Target, [Ribosomal protein bS18]-alanine N-acetyltransferase from a Clostridiaceae bacterium: MQIVPMQKKHLKNVMAIEKESFGIDSWSLQFFQSELKSKLSHYICVIDKDNKIAGYAGCRMLFEDAEIVNICVAPPYRKLGIGKMMMRYFIDMWIDRKIQRAYLEVRVGNNVAINLYKKFGFETISTRKGYYKDGEDAYVMLLDINKL
Starting binder, a 72-residue three-helix minibinder: DEKEDEEKLSKLLKVAFELLMKLKEMESSGSSSSSEISKLAKEIYAVLKEAAKFDNSEAHFMLSRFERRFMN

Here is the predicted structure of the unmutated complex.
């Protein structure tokens, strides 16, 4: 498994995984293309030895703050530590860039993701009612990097 | 109309990013007065407020982080 920058050549396979994983909440191809042009954003893919995408993620950083904007493990690669690998990559990068705080939103029912984030030190700080298109609430979680 | 809005937003975000890099450079160099920094910060804030009207997540991120850093 290897982490590489997300590039336009990856987007066909990223979109397939995105639609399978998020359904109605899926990002469009146009939105991914726009994110790859952003100066604030950092997008990665995890690829296997056969150059297949095992997962992808993106964050934004400004000043001392970061946010995770998308994180996904492809269904065949779940429970292989790919989510942990991407989170470790971002945390190491945030420490290197002197980020102090990282934020994310997560479905209140996504216990697998919530438990992963808690393992890295994220804590729930608020709830956004009806945040997702189907009306599910989101937790807002915060990682204070100085407390690691 | 959507196309026109997207072009306006793209310009606003580009301007905001360029001004933020200028502000960062001014702060790190120590050669700029607090008056000059304050004037640039007000300009950035105005641009970000306009960008945020487009309900764009990057614009909202930039605005909220800017407010935390400079407007408390």

The site on the target combined a greasy strand surface (M61, L62, F63, A66) with charged and polar neighbors: E35, S38, K39 and L40 on one side, R60, D65, E67 and R101 on the other. The starting binder covered it with helices 1 and 3. From helix 1, F17 lay against K39 and L40, and L20 against L62 and F63. From helix 3, F61 sat among R60, M61, L62, A66 and E67, flanked by S57, E58, M62, R65, R68, R69 and F70. Helix 2 made no steady contact with the target. All structures and all effects on binding described here were produced by a structure prediction model; none was measured in a laboratory. Each mutant was compared with the baseline, the best design up to that point.

The first mutant carried E58A and F61T, both on helix 3. In the baseline, E58 hydrogen-bonded to target S38 and packed on L40 and R60, although its charge lay close to that of E35; F61 filled the greasy patch around M61 and L62. The pair was strongly disfavored by the calculation, and the model no longer placed the binder with confidence. Both replacements were smaller, so lost packing is a likely reason, though the two effects cannot be separated.

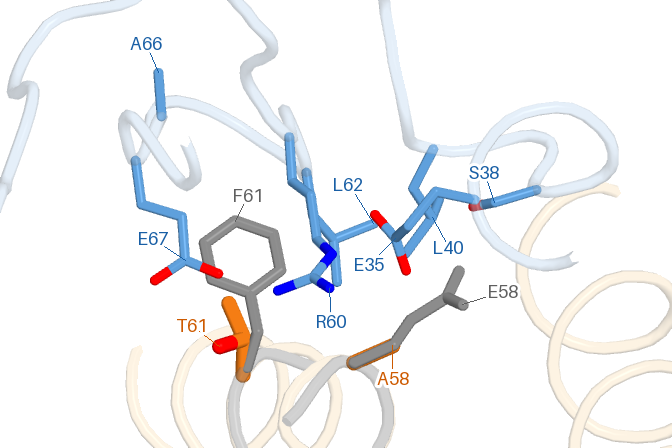
Close-up of E58A and F61T laid onto the earlier design's pose, with the old side chains gray, the new ones orange and target residues including S38, L40, R60 and L62 blue. These views use one predicted model apiece and draw its polar contacts as dashes; some don't hold up in repeat predictions, and the text doesn't count them.

The next mutant combined F61H with R65L. Baseline R65 packed on L62, F63 and D65 and formed a salt bridge with D65, while F61 held the central patch. This combination was predicted to be severely damaging, again without a reliable pose. Histidine is more polar than phenylalanine, and leucine cannot pair with D65; either change may have contributed.

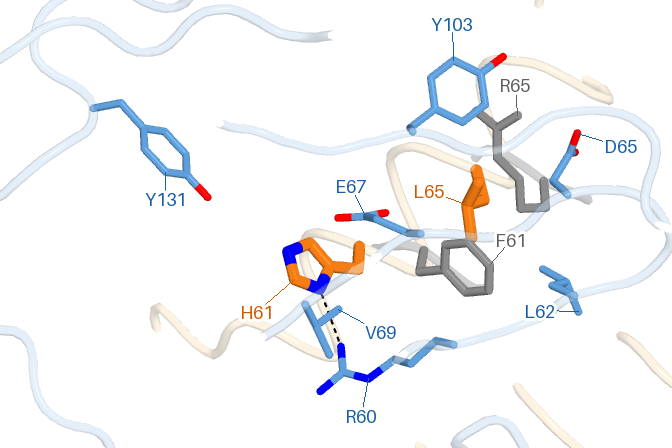
Close-up of F61H and R65L, with target residues including R60, L62, D65 and E67.

F17E and R65N were then tested together. F17 packed on K39 and L40 from helix 1, and R65 made the contacts described above. The mutant was disfavored by the calculation, though less severely than the two before it, and its binding mode was uncertain. It gave up an aromatic contact and a salt bridge at once, and the result does not show which loss mattered.

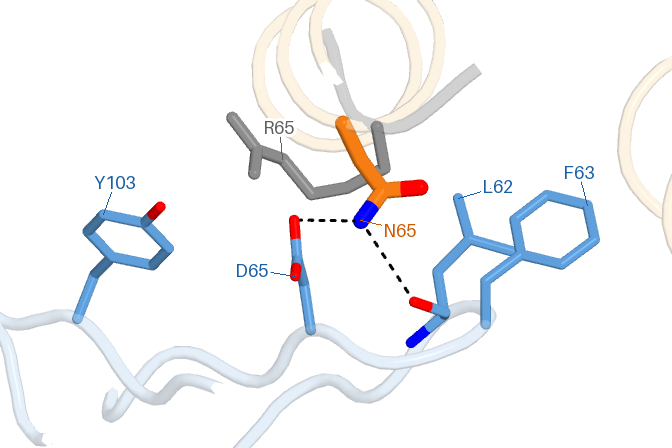
Close-up of R65N, with target residues L62, F63, D65 and Y103.

A triple mutant carried L20V, E58F and F70M. L20 packed on L62 and F63, F70 also packed on F63, and E58 bridged to S38 beside L40 and R60. The set was predicted to be highly damaging, and no dependable placement emerged. Phenylalanine at 58 could not replace the charged group's hydrogen bond, while the other two mutations altered the packing near F63; the blame cannot be divided.

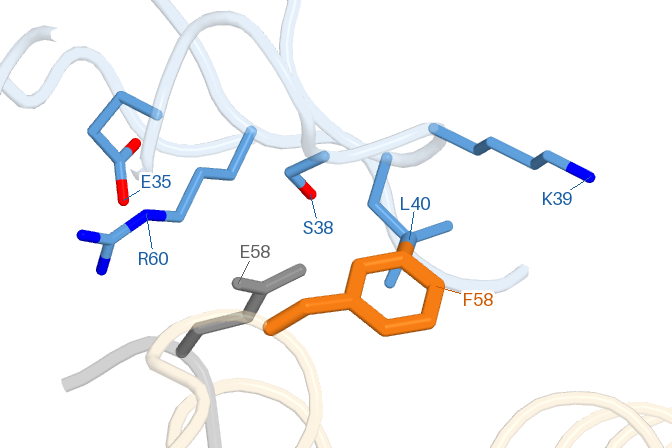
Close-up of E58F, with target residues E35, S38, K39, L40 and R60.

R65V, R68K and R69K changed three arginines on helix 3. R65 was paired with D65, R68 packed on R101 despite the like charge, and R69 packed on F63. The calculation favored this mutant, and all three mutations entered the baseline. V65 kept its packing on L62 and D65 but lost the salt bridge. K68 paired with D65 and hydrogen-bonded to Y103, while K69 stayed on F63 and paired with E64; K24 of helix 1 also reached F63. The new pairings with acidic residues probably helped, but the three mutations were not tested apart.

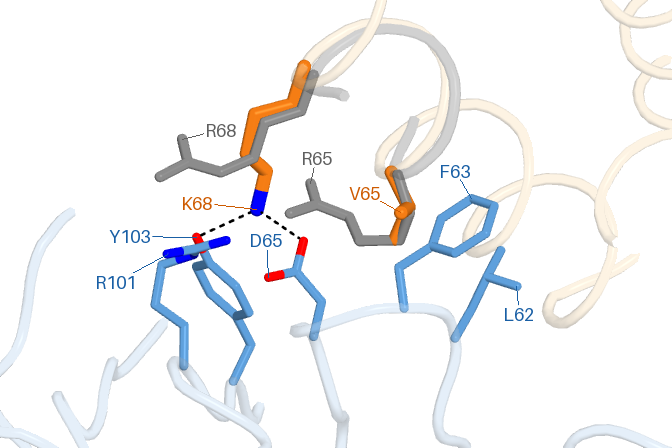
Close-up of R65V and R68K, with target residues L62, F63, D65, R101 and Y103.

E27L, near the end of helix 1, was paired with A41I on helix 2. Neither original residue touched the target steadily. The pair was predicted to be advantageous and was carried forward. The new side chains made no steady target contact either, and K24 lost its packing on F63, so the interface does not explain the gain. Better packing within the binder is possible but was not shown.

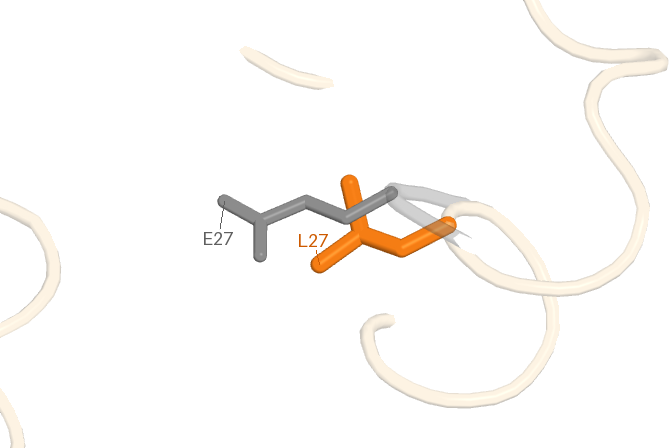
Close-up of E27L, with no target residue close enough to be drawn.

L20G and F61H came next. In the baseline, L20 covered L62 and F63, and F61 still occupied the patch around M61, L62 and A66. The model strongly disfavored the mutant and could not settle its pose. Glycine has no side chain with which to cover L62 and F63, and histidine is a more polar fit for a greasy patch, so both probably weakened the packing.

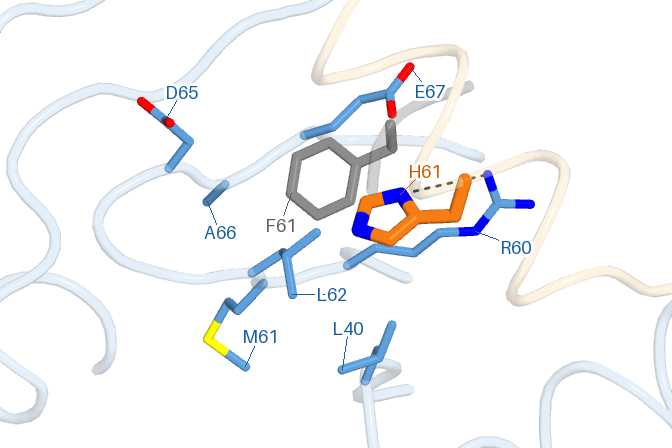
Close-up of F61H, with target residues including R60, M61, L62, A66 and E67.

On helix 1, L13K and K14D altered two positions with no steady target contact. The mutant was favored by the calculation, and both mutations joined the baseline. K13 came within marginal reach of S34, while D14 still lacked a steady partner. A charged side chain may suit this polar edge better than leucine, but such thin contacts explain little of the gain.

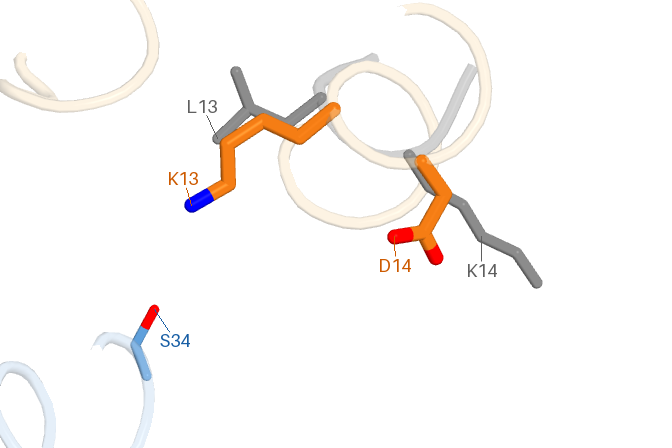
Close-up of L13K and K14D, with target residue S34.

F17S and F61K replaced two aromatic residues, the first packed on K39 and L40, the second on the central patch. Together they were predicted to be very damaging, with no trustworthy pose. Neither serine nor lysine offers an aromatic ring for these surfaces, and loss of greasy packing is the simplest inference.

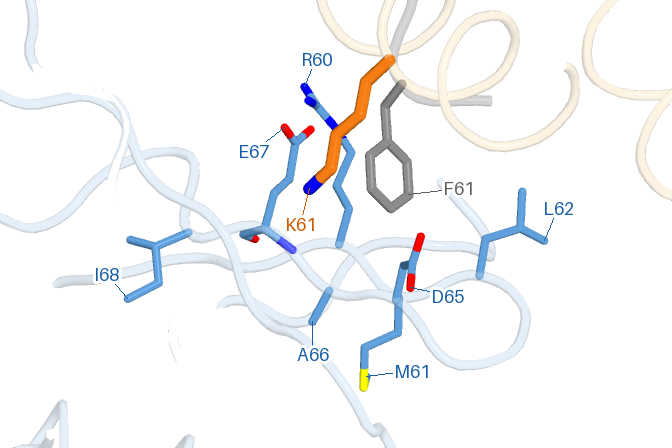
Close-up of F61K laid onto the earlier design's pose, with target residues including R60, M61, L62, A66 and E67.

E58L was combined with F66V. E58 still hydrogen-bonded to S38 and packed on L40 and R60; F66, which had touched F63 in the starting design, no longer had a steady target contact. The mutant was disfavored by the calculation. L58 kept the packing on L40 and R60, and the backbone of S57 gained a hydrogen bond to R60, but the bond to S38 was gone, which may account for the loss.

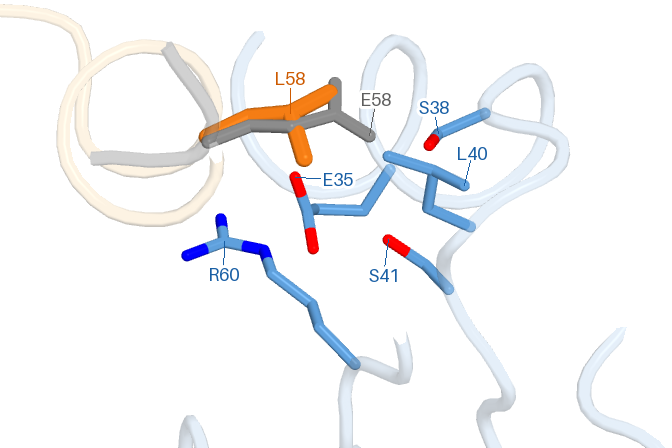
Close-up of E58L, with target residues E35, S38, L40, S41 and R60.

L48I on helix 2 and N72Q at the chain's end lay away from the target. They were predicted to be tolerated, with no appreciable change, and the baseline was kept. Neither new residue made a steady target contact, consistent with two conservative swaps outside the interface.

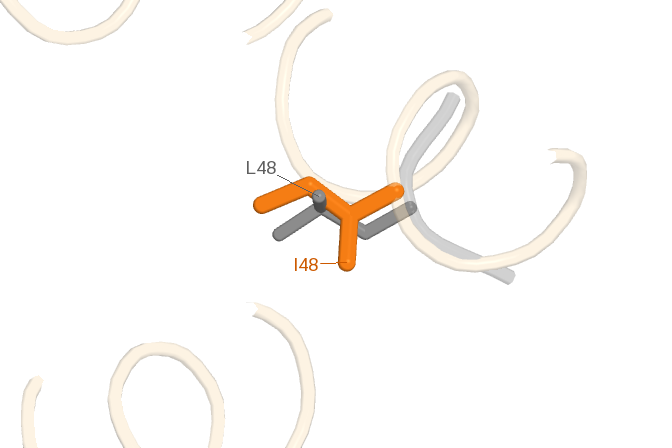
Close-up of L48I, with no target residue close enough to be drawn.

E58L returned alongside K49V, a helix 2 position without target contact. Once more E58's bond to S38 was at stake. The calculation disfavored the pair. L58 packed on L40 and R60 as before, K13 now hydrogen-bonded to S34, and the S57 backbone bonded to R60. These additions did not offset the change, perhaps because S38 was again left without its partner.

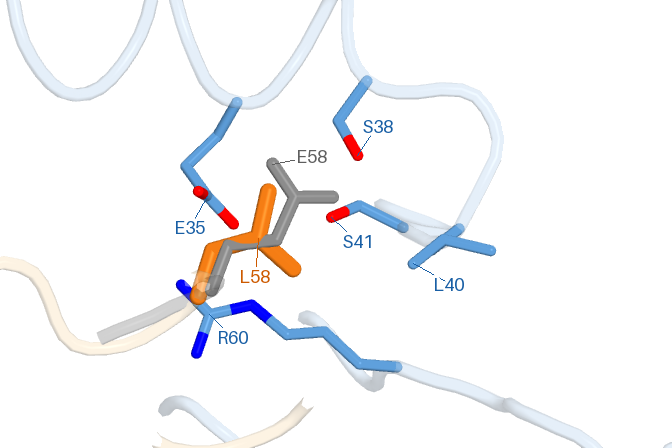
Close-up of E58L, with target residues E35, S38, L40, S41 and R60.

S57Y and K69Y introduced two tyrosines on helix 3. S57 had hydrogen-bonded to R60; K69 had packed on F63 and paired with E64. The mutant was predicted to be severely damaging. Y69 still packed on F63 and formed hydrogen bonds with D65, R101 and the backbone of E64, whereas Y57 only grazed R60 and Y131. The bulk of tyrosine at 57 is a plausible cause, but K69's salt bridge was lost too.

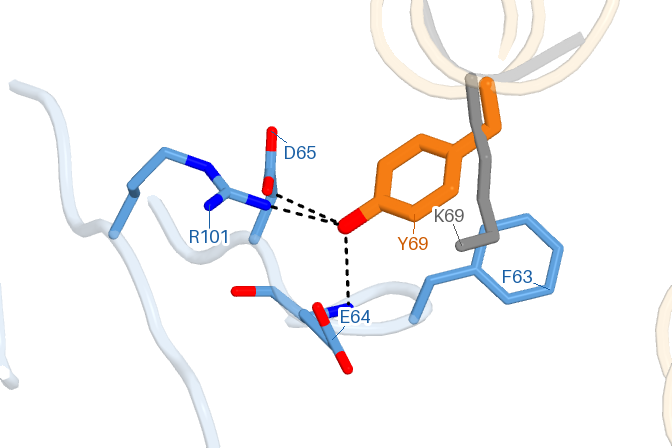
Close-up of K69Y, with target residues F63, E64, D65 and R101.

E58I and F70E were tried together, affecting the S38 hydrogen bond and the packing of F70 on F63. The calculation strongly disfavored them, and the binding pose became unreliable. Isoleucine cannot make the side-chain bond to S38, and a charged glutamate is poorly suited to packing on F63; the two causes remain entangled.

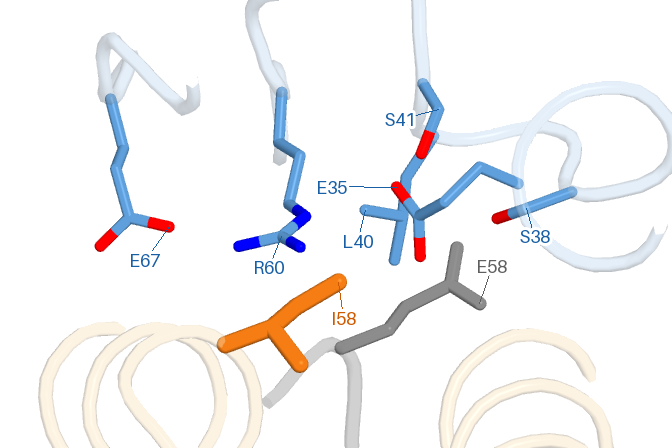
Close-up of E58I, with target residues including E35, S38, L40 and R60.

F17Y was paired with K68A. F17 packed on K39 and L40; K68 paired with D65 and bonded to Y103, close to the like charge of R101. The mutant was predicted to be about as good as the baseline, which stayed unchanged. Y17 kept the same packing, while A68 lost all steady target contact. K68's contacts may therefore contribute little, unless the tyrosine masked their loss.

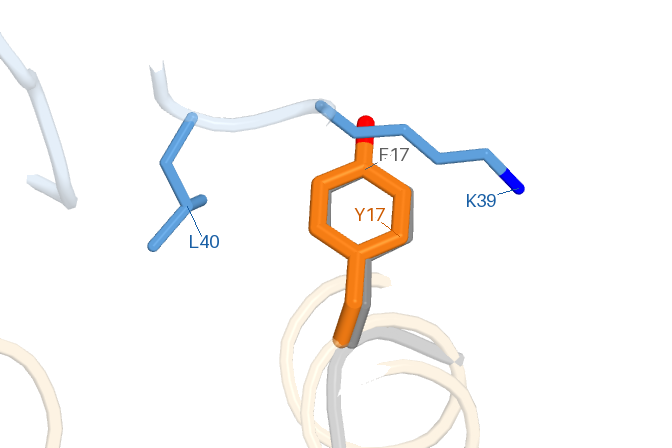
Close-up of F17Y, with target residues K39 and L40.

S31E, in the loop after helix 1, accompanied another E58L. S31 touched nothing on the target, and E58 held its usual place by S38, L40 and R60. This pair was disfavored. E31 also found no steady partner; L58 retained its packing and the S57 backbone bonded to R60. Loss of the S38 bond again fits the result.

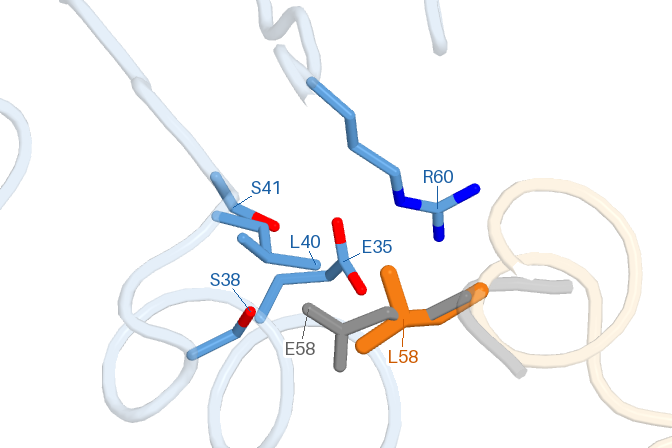
Close-up of E58L, with target residues E35, S38, L40, S41 and R60.

F61Y and M62N altered neighbors on helix 3. F61 filled the central patch, and M62 packed on L40 and L62. The mutant was predicted to be highly damaging, without a confident placement. Tyrosine retains the ring but adds a polar hydroxyl, and asparagine is smaller and more polar than methionine, so either could have disturbed this greasy contact.

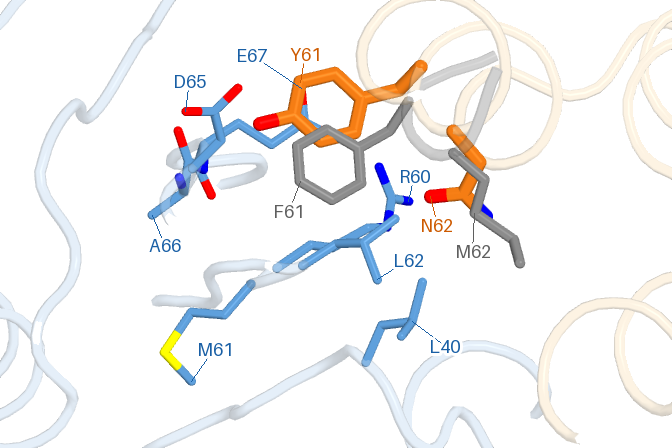
Close-up of F61Y and M62N laid onto the earlier design's pose, with target residues including L40, R60, M61, L62 and A66.

F17E and E58L were then combined, exchanging an aromatic residue on K39 and L40 for an acid, and an acid beside S38 for a greasy residue. The calculation favored the mutant, and both mutations were carried forward. E17 hydrogen-bonded to S38 and to the backbone of K39 while packing on S38 and L40; L58 kept L40 and R60. K13 bonded to S34 and the S57 backbone to R60. Probably E17 supplied the S38 bond that L58 could not, while removing E58 also took a like charge away from E35.

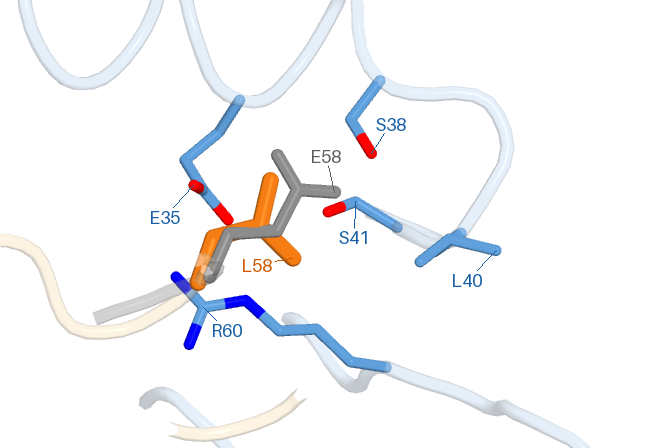
Close-up of E58L, with target residues E35, S38, L40, S41 and R60.

K8R and K11E changed two helix 1 residues with no steady target contact. They were predicted to be tolerated, with no clear difference, and were not adopted. The new residues also stayed clear of the target, which fits the flat result.

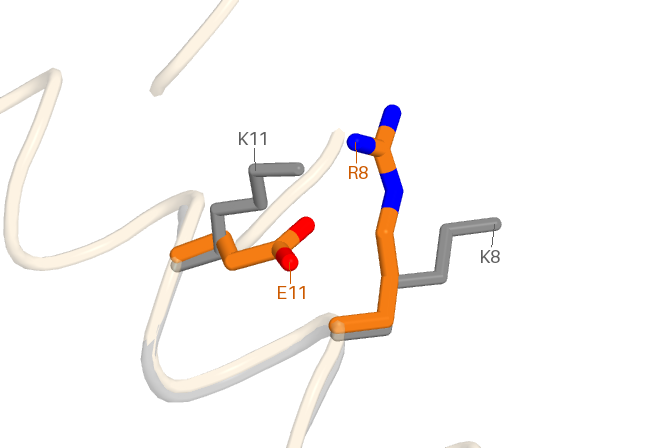
Close-up of K8R and K11E, with no target residue close enough to be drawn.

The best design was therefore the mutant that added F17E and E58L, predicted to be far better than the starting binder: DEKEDEEKLSKLKDVAEELLMKLKEMLSSGSSSSSEISKLIKEIYAVLKEAAKFDNSLAHFMLSVFEKKFMN

Its modelled interface was confident, and also included bonds from S10 and D14 to K37, the latter a salt bridge.

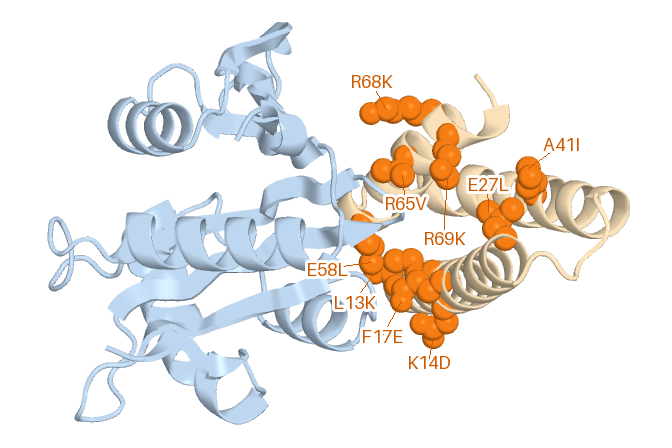
The whole final complex, with the target pale blue, the binder pale orange and the side chains that differ from the start shown as orange spheres.

Taken together, the predictions favored a greasy core framed by matched polar contacts. F61 was the most consistent anchor: threonine, histidine, lysine and tyrosine all appeared in strongly disfavored mutants, though always with a partner mutation. Large greasy side chains also seemed preferable at L20, M62 and F70, with the same caveat. Positions 17 and 58 were best considered together. Leucine at 58 was disfavored in three pairings with F17 present, but favored once glutamate at 17 could reach S38; F17E alongside R65N had fared poorly. At 57, a small serine beside R60 looked safer than tyrosine. Valine at 65 was acceptable within its favored set, and lysine at 69 suited F63 and E64. Lysine at 68 matched D65, yet its loss was tolerated beside F17Y. Near S34 and K37, polar or acidic residues at 10, 13 and 14 appeared suitable. The predictions advised against polar substitutions in the central patch, and against removing the S38 hydrogen bond without providing another.